# A nanobody against a Sphingomonas DUF3833 family protein

The binder, a nanobody, covers a patch of strands and loops on a DUF3833 family protein from Sphingomonas. This surface mixes aromatic and aliphatic side chains with polar and charged ones.

Target sequence: MRLAPAALGALVLAATPAAAAFNPVEFFRGRTHGEGTLKIIFQSTKTMSVDSEGSTEKDGTLLLKQVIHEPSKPPRVRYWRMRQTGSHSFAGTLTDAAGPVRVDVNGDEVRIRYTATNNLDFDQLLTPQGPDRVHNVMKIKRFGFTVAHYDEFIRKLD

Starting binder: EVQLVESGGRLVRTGGSLRLSCAASGFTLGNYAVGWFRQAPGKEREVVAAIIVSDGSTTHASFVKGRFTISRDNAKNTVYLQMNSLKPEDTAVYYCAAEDLVEFRAFEPNVYWGQGTQVTVSS

Predicted complex (target, then binder):
């Protein structure tokens, strides 16, 4: 009985399901709350909070209402629209943006870049901190320099 | 009166050099970011170089890499753009702009612009 060759090929590792990549459309569906700090160079650090509510439109687009609370200012409202365009690709708009929003996915990190209607450049990086938490680090740029940082922790409420 | 005044633009030959000046009057540039911009006919205004006057840190657009240098002279309240190895595509109106970083507001722009100075690079 000669069956020596079969032993080398027999190990079939069951592929474990890859952990789902962070998906901002899924994360922001429902209610979320963010608290963070805004540091503008030459100014004292300010605290801010963001309350968000995301709903799904008929075409699968996330409509995300954000209510931004800054000290000594009335709350501001802005809207994201974001849809998934592939397994790891997204397209979106923002009411504060002067043009299209760039979304780049790298592993679990999602980088979002846009130029605001006031001509500031925003560069934010979303990093998951578990299934219901996201760390958001944003650089605000003028003339190619970072002139402000925003550092925020976002949690799901639903 | 608060003003930024550019000077030094002129006609130069390809390969030549030119220094632009951006002088502030009515305010001190010490807490400002200052940028040099250019606009060619039919094109949008684009950043060329910028400096944070307080610490001297600079940035330059990739299309001027190694050819242009931004600098400051605090005693003269002036920012310069040294332009070397000039090419015909550098032909544009050059503007300086300043933004007060102490009074910076993320959602309300407060940028002073100069009137511009013409740079023409001929073959």
């Amino acid at each position: 009985m000669r069956l020596a060759p079969a032993a080398l090929g027999a190990l079939v590792l069951a592929a474990t399901p890859a952990a789902a990549a962070f998906n901002p459309v899924e994360f922001f569906r429902g209610r979320t709350h963010g608290e963070g700090t805004l540091k503008i160079i030459f100014q004292s650090t300010k605290t801010m909070s963001v309350d968000s509510e995301g709903s799904t439109e008929k075409d699968g687009t996330l409509l995300l209402k954000q209510v931004i609370h800054e000290p000594s200012k009335p709350p501001r409202v802005r809207y994201w629209r974001m849809r998934q365009t592939g397994s790891h690709s997204f397209a979106g708009t923002l009411t504060d943006a002067a043009g299209p929003v760039r979304v780049d996915v790298n592993g679990d990190e999602v980088r979002i870049r846009y130029t605001a209607t006031n001509n500031l450049d925003f560069d934010q990086l979303l990093t998951p901190q578990g299934p219901d938490r996201v760390h958001n680090v944003m650089k605000i740029k003028r003339f190619g320099f970072t002139v402000a940082h925003y550092d925020e922790f976002i949690r799901k409420l639903d | 009166e608060v003003q930024l005044v550019e000077s030094g633009g002129r006609l130069v030959r390809t390969g030549g050099s030119l220094r632009l000046s951006c002088a502030a009057s009515g305010f001190t540039l010490g807490n400002y970011a200052v940028g040099w911009f250019r606009q060619a006919p039919g094109k949008e205004r684009e950043v060329v170089a910028a400096i944070i006057v307080s610490d001297g840190s600079t940035t330059h657009a990739s299309f001027v890499k190694g050819r242009f240098t931004i600098s400051r002279d605090n005693a003269k309240n002036t920012v310069y753009l040294q332009m070397n190895s000039l090419k015909p595509e550098d032909t544009a109106v050059y503007y300086c702009a300043a933004e007060d970083l102490v009074e910076f507001r993320a959602f309300e722009p407060n940028v002073y612009w100069g009137q511009g100075t013409q740079v023409t690079v001929s073959s």

All structures and binding changes described here are computed predictions, not observations. Residues are numbered sequentially along each chain, without an antibody numbering scheme. Each candidate makes one substitution in the baseline, the best design so far.

## Candidate 1: V102A

The binder's V102, in CDR3, rests against target F42 and makes a backbone hydrogen bond to target Q43. V102A yields a binder predicted to be about equivalent to the baseline, which is retained. Alanine loses the packing but keeps the hydrogen bond, suggesting that the valine side chain adds little.

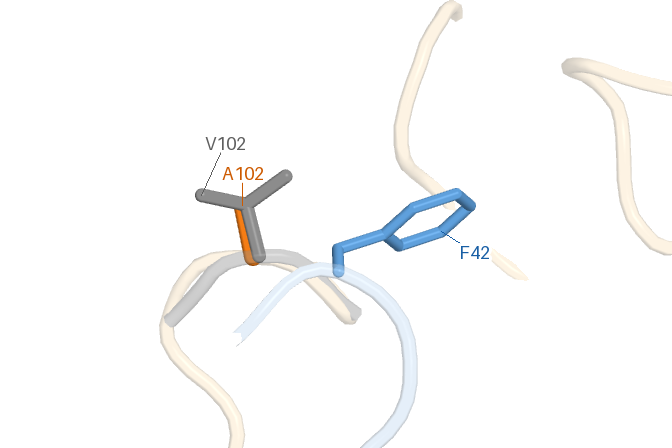
V102A beside target F42, with the old side chain gray, the new one orange and target residues blue. Only one of the repeated predictions is pictured each time, with dashes for its possible hydrogen bonds; the text counts only contacts that most of the models share.

## Candidate 2: A97L

A97L enlarges a residue at the base of CDR3 that only grazes target F143. The prediction is a loss in affinity, so alanine stays. The variant has no reliable pose to inspect, but leucine may need more room than this position offers.

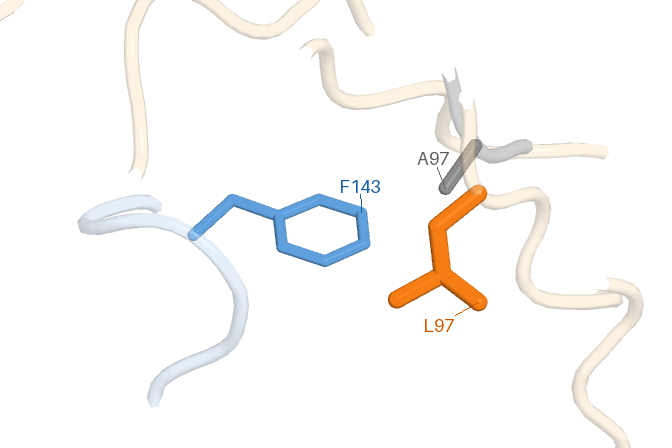
A97L with target F143.

## Candidate 3: E108R

The binder's E108, in CDR3, makes only marginal contact with target N118. E108R is expected to make the binder looser than the baseline and is set aside. Its new contacts are uncertain. One possibility is that a positive charge is unwelcome near the target's K73 and R76.

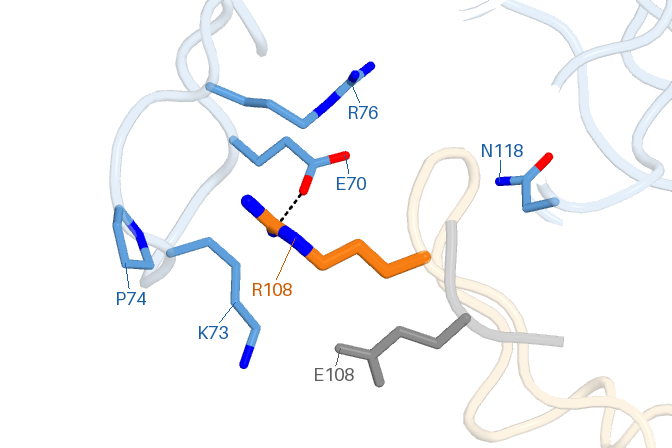
E108R with target E70, K73, R76 and N118.

## Candidate 4: T58V

T58V exchanges a hydroxyl for a methyl group in CDR2, where threonine lightly brushes target F145. The computed effect is inconsequential, and the baseline stands. Valine is just as peripheral, which probably explains why the added hydrophobicity earns nothing.

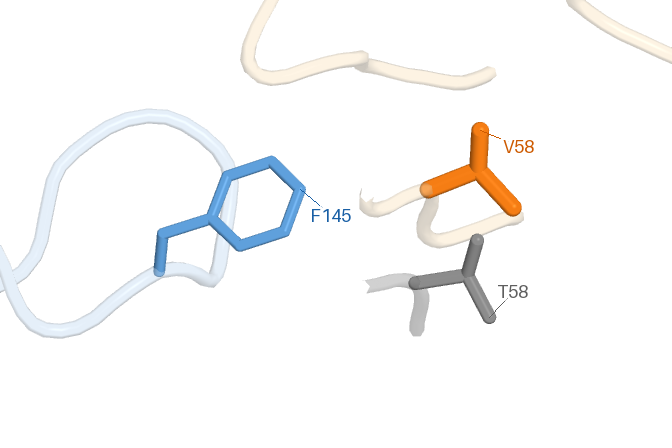
T58V with target F145.

## Candidate 5: V102K

V102K puts a long, charged side chain in place of the CDR3 valine that meets target F42 and Q43. The substitution is predicted to be binding-neutral and is not adopted. Like alanine, lysine gives up the F42 packing while preserving the backbone hydrogen bond to Q43. This position seems to work mainly through its backbone.

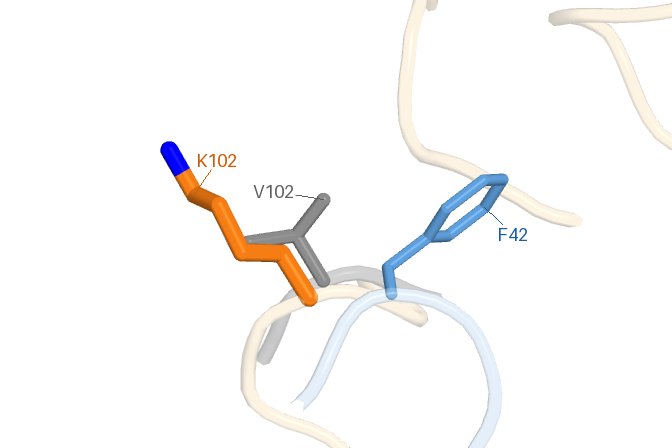
V102K with target F42.

## Candidate 6: F104Y

The binder's F104, in CDR3, nestles among target I40, L120 and V147, with a backbone hydrogen bond to target Q43. F104Y yields a looser binder in the prediction, so phenylalanine remains. The variant cannot be placed with confidence. A plausible cost is burying the tyrosine hydroxyl among side chains that cannot hydrogen-bond to it.

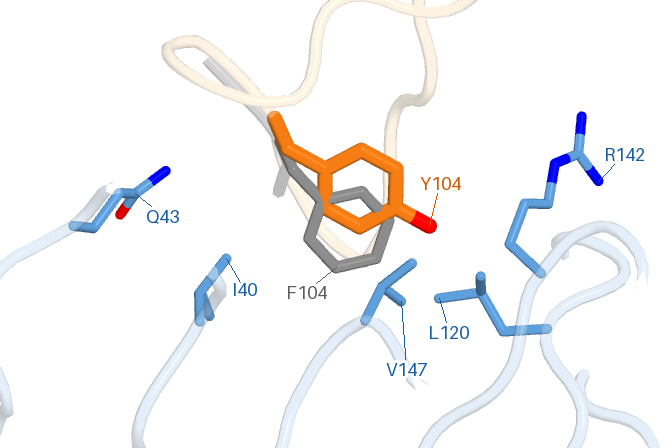
F104Y with target I40, Q43, L120 and V147.

## Candidate 7: P109N

P109N replaces a CDR3 proline that lies against target N118. The prediction is a gain in affinity, and this candidate becomes the baseline.

Asparagine maintains the contact with N118, and neighboring binder residues also engage: E108 forms a backbone hydrogen bond to target N118, and V111 settles against target F143. Proline's ring restricts the backbone, so removing it may let the loop fit the surface more closely.

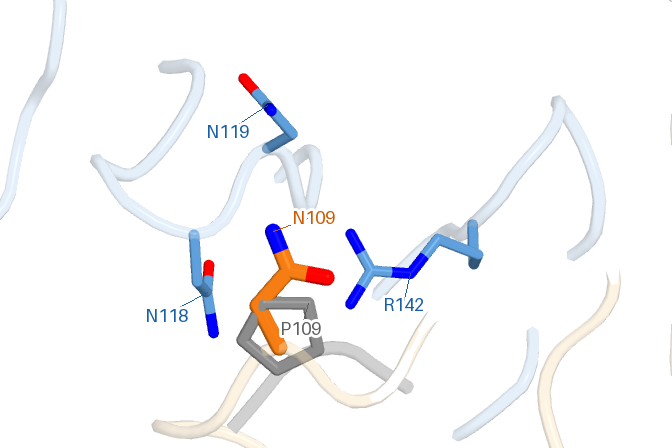
P109N with target N118, N119 and R142.

## Candidate 8: F104Y

F104Y is now made in the baseline carrying N109, where the phenylalanine still contacts target I40, L120, V147 and Q43. It is expected to make the binder far looser and is rejected. Again no dependable pose emerges. A loss in both backgrounds strengthens the inference that this nonpolar site accommodates a hydroxyl poorly.

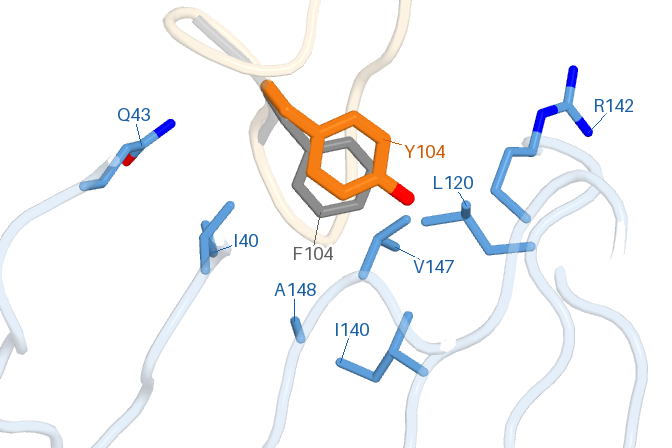
F104Y with target I40, Q43, L120, I140 and V147.

## Candidate 9: S57W

S57W introduces a bulky indole in CDR2, where serine just reaches target F145. The computed effect is strongly detrimental, and serine is kept. With the bound arrangement unresolved, crowding near target G144 and F145 is only a tentative explanation.

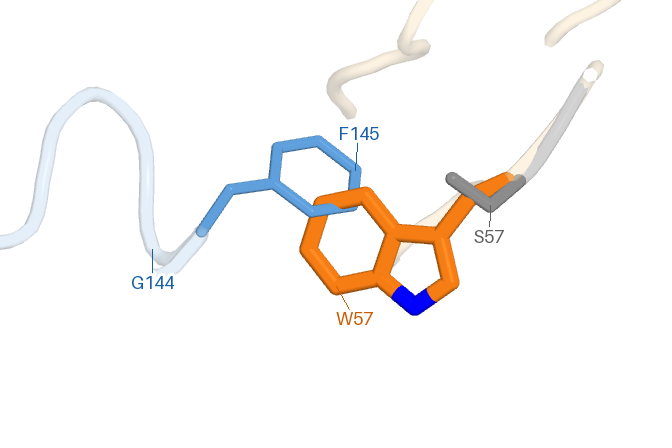
S57W, laid onto the earlier design's pose, with target G144 and F145.

## Candidate 10: I51L

The binder's I51, in CDR2, has only glancing contact with target F145. Applied to the baseline, I51L is modelled as binding-neutral and is not carried forward. Leucine hardly engages F145 either, and its similar size and chemistry probably leave the loop undisturbed.

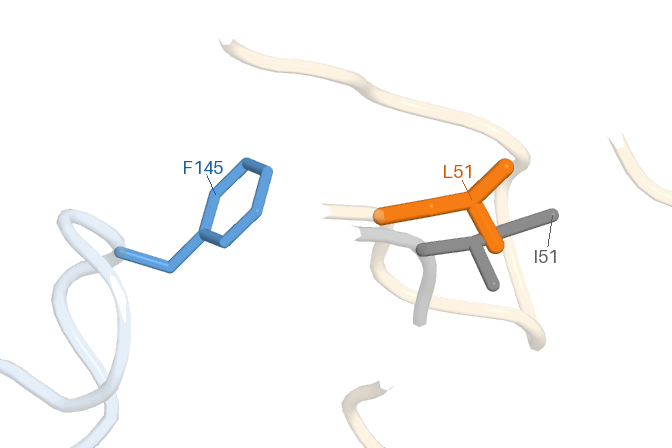
I51L with target F145.

## Candidate 11: E99W

The binder's E99, in CDR3, lies against target R142 and forms a salt bridge with it. E99W yields a much looser predicted binder, so glutamate stays. No trustworthy pose is available, but tryptophan cannot form a salt bridge. The lost charge and the added bulk may both contribute.

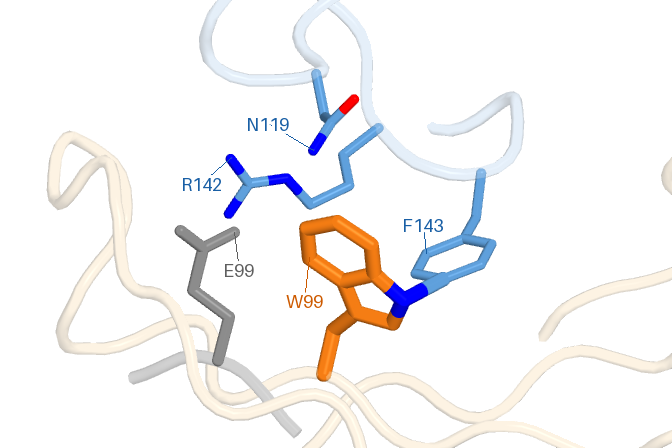
E99W with target N119, R142 and F143.

## Candidate 12: F104L

F104L removes the CDR3 aromatic ring that contacts target I40, L120 and V147. The model points to a loss in affinity, and the baseline is unchanged.

Leucine keeps the contacts with target I40 and V147 and the backbone hydrogen bond to Q43, but no longer reaches L120. Taken with the tyrosine results, this suggests that the site needs a side chain both nonpolar and large enough to span it.

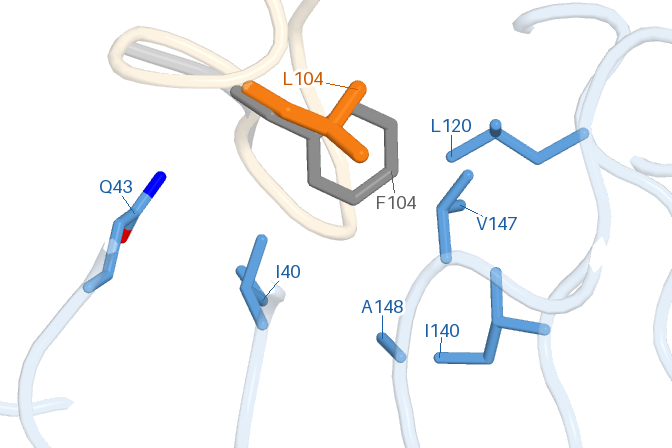
F104L with target I40, Q43, L120 and V147.

## Candidate 13: E108S

In the current baseline, the binder's E108 forms a salt bridge with target K73 and a backbone hydrogen bond to target N118. E108S is expected to make the binder far looser and is discarded.

Serine loses both interactions and merely skims target E70 and N118, while the binder's V111 loses its packing against target F143. Since arginine also fares poorly here, the negative charge may help hold this stretch of CDR3 in place.

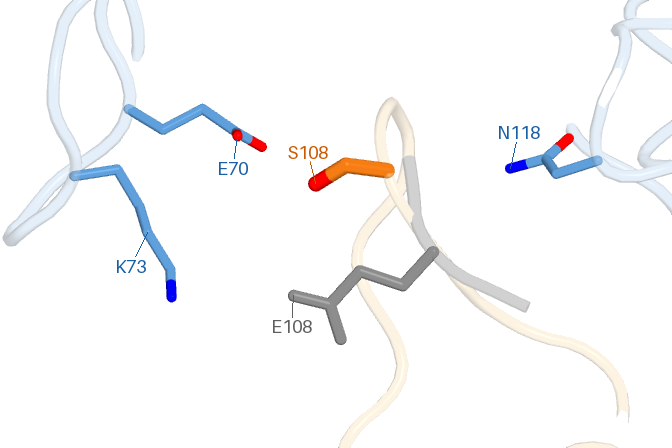
E108S with target E70, K73 and N118.

## Candidate 14: I51Y

I51Y places an aromatic ring in CDR2, where isoleucine scarcely meets target F145. The computed verdict is detrimental, so isoleucine remains. Tyrosine engages F145 no better, and the binder's L101 loses its packing against target V147. Because leucine is tolerated at position 51, the larger ring may act indirectly by shifting neighboring loops.

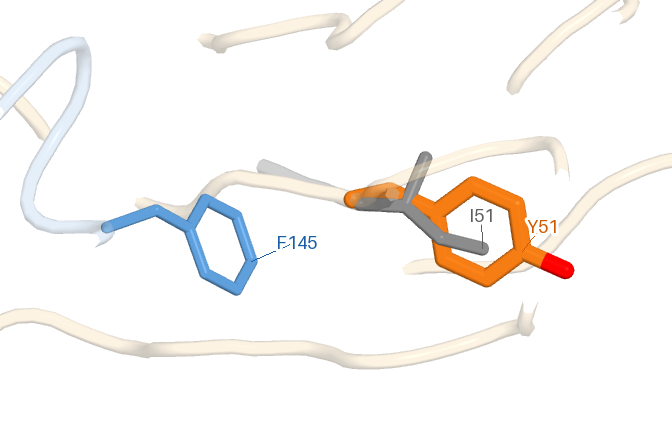
I51Y with target F145.

## Candidate 15: R105D

R105D reverses the charge of a CDR3 arginine that sits near target K46 and K73. The substitution is predicted to favor binding strongly and joins N109 in the baseline.

Aspartate forms salt bridges with target K73 and R76, and the binder's E108 switches its salt bridge from K73 to R76. Replacing repulsion with attraction probably accounts for the gain, apparently outweighing the aspartate's proximity to the target's negatively charged E70.

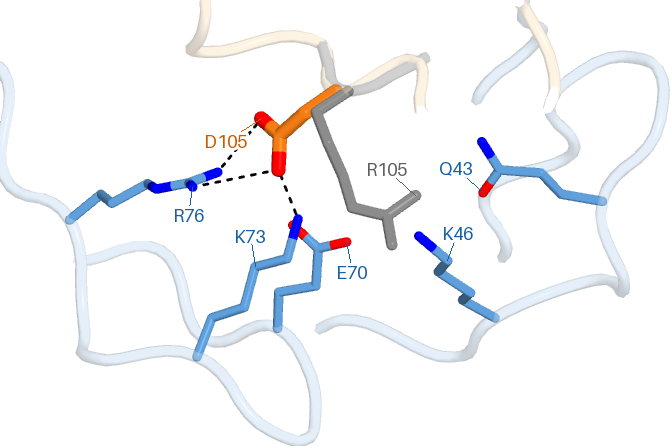
R105D with target K46, E70, K73 and R76.

## Candidate 16: A33L

The binder's A33, in CDR1, rests against target F143. A33L yields a tighter predicted binder and is carried forward.

Leucine keeps that contact and extends to target R142 and F145, while the binder's E108 gains a backbone hydrogen bond to R142. The larger nonpolar side chain likely fills space that alanine leaves open.

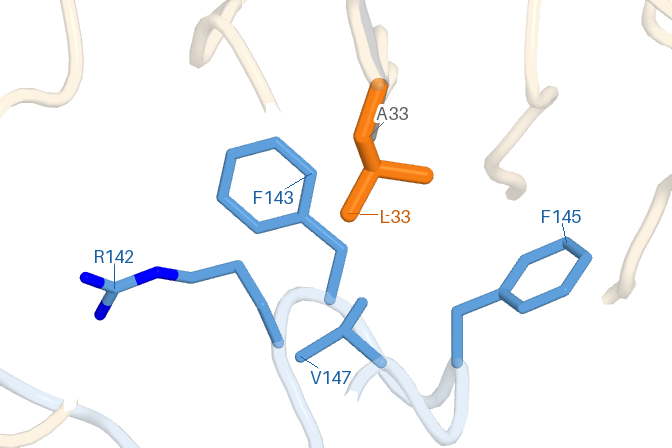
A33L with target R142, F143, F145 and V147.

## The resulting design

The best design overall combines P109N, R105D and A33L. It is predicted to bind far better than the starting nanobody, and its interface is modelled with confidence.

Final binder: EVQLVESGGRLVRTGGSLRLSCAASGFTLGNYLVGWFRQAPGKEREVVAAIIVSDGSTTHASFVKGRFTISRDNAKNTVYLQMNSLKPEDTAVYYCAAEDLVEFDAFENNVYWGQGTQVTVSS

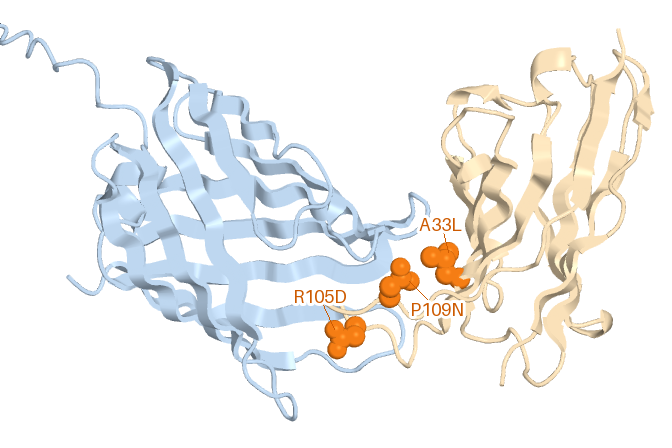
The whole final complex, with the target pale blue, the binder pale orange and side chains that differ from the start as orange spheres.

## What this target wants from a binder

The predictions favor well-fitted nonpolar side chains over the target's hydrophobic surface. At binder position 104, phenylalanine spans target I40, L120 and V147 and is preferred to leucine or tyrosine. At binder position 33, leucine covers target R142, F143 and F145 more fully than alanine. The binder's L101 also packs against target I41, F42 and V147, although no substitution tests it.

Opposite the target's basic residues, the predictions favor acidic side chains: binder E99 for target R142, D105 for target K73 and R76, and E108 for target R76. CDR3 also makes backbone hydrogen bonds to target Q43, N118 and R142, and asparagine suits binder position 109 better than proline.

The changes to avoid, by these predictions, are removing those acidic groups, placing positive charge at binder positions 105 or 108, and adding bulk at positions 51, 57 or 97. Light contact with the target does not guarantee room to grow. Binder positions 58 and 102 tolerate the substitutions tried, but with no expected gain in affinity.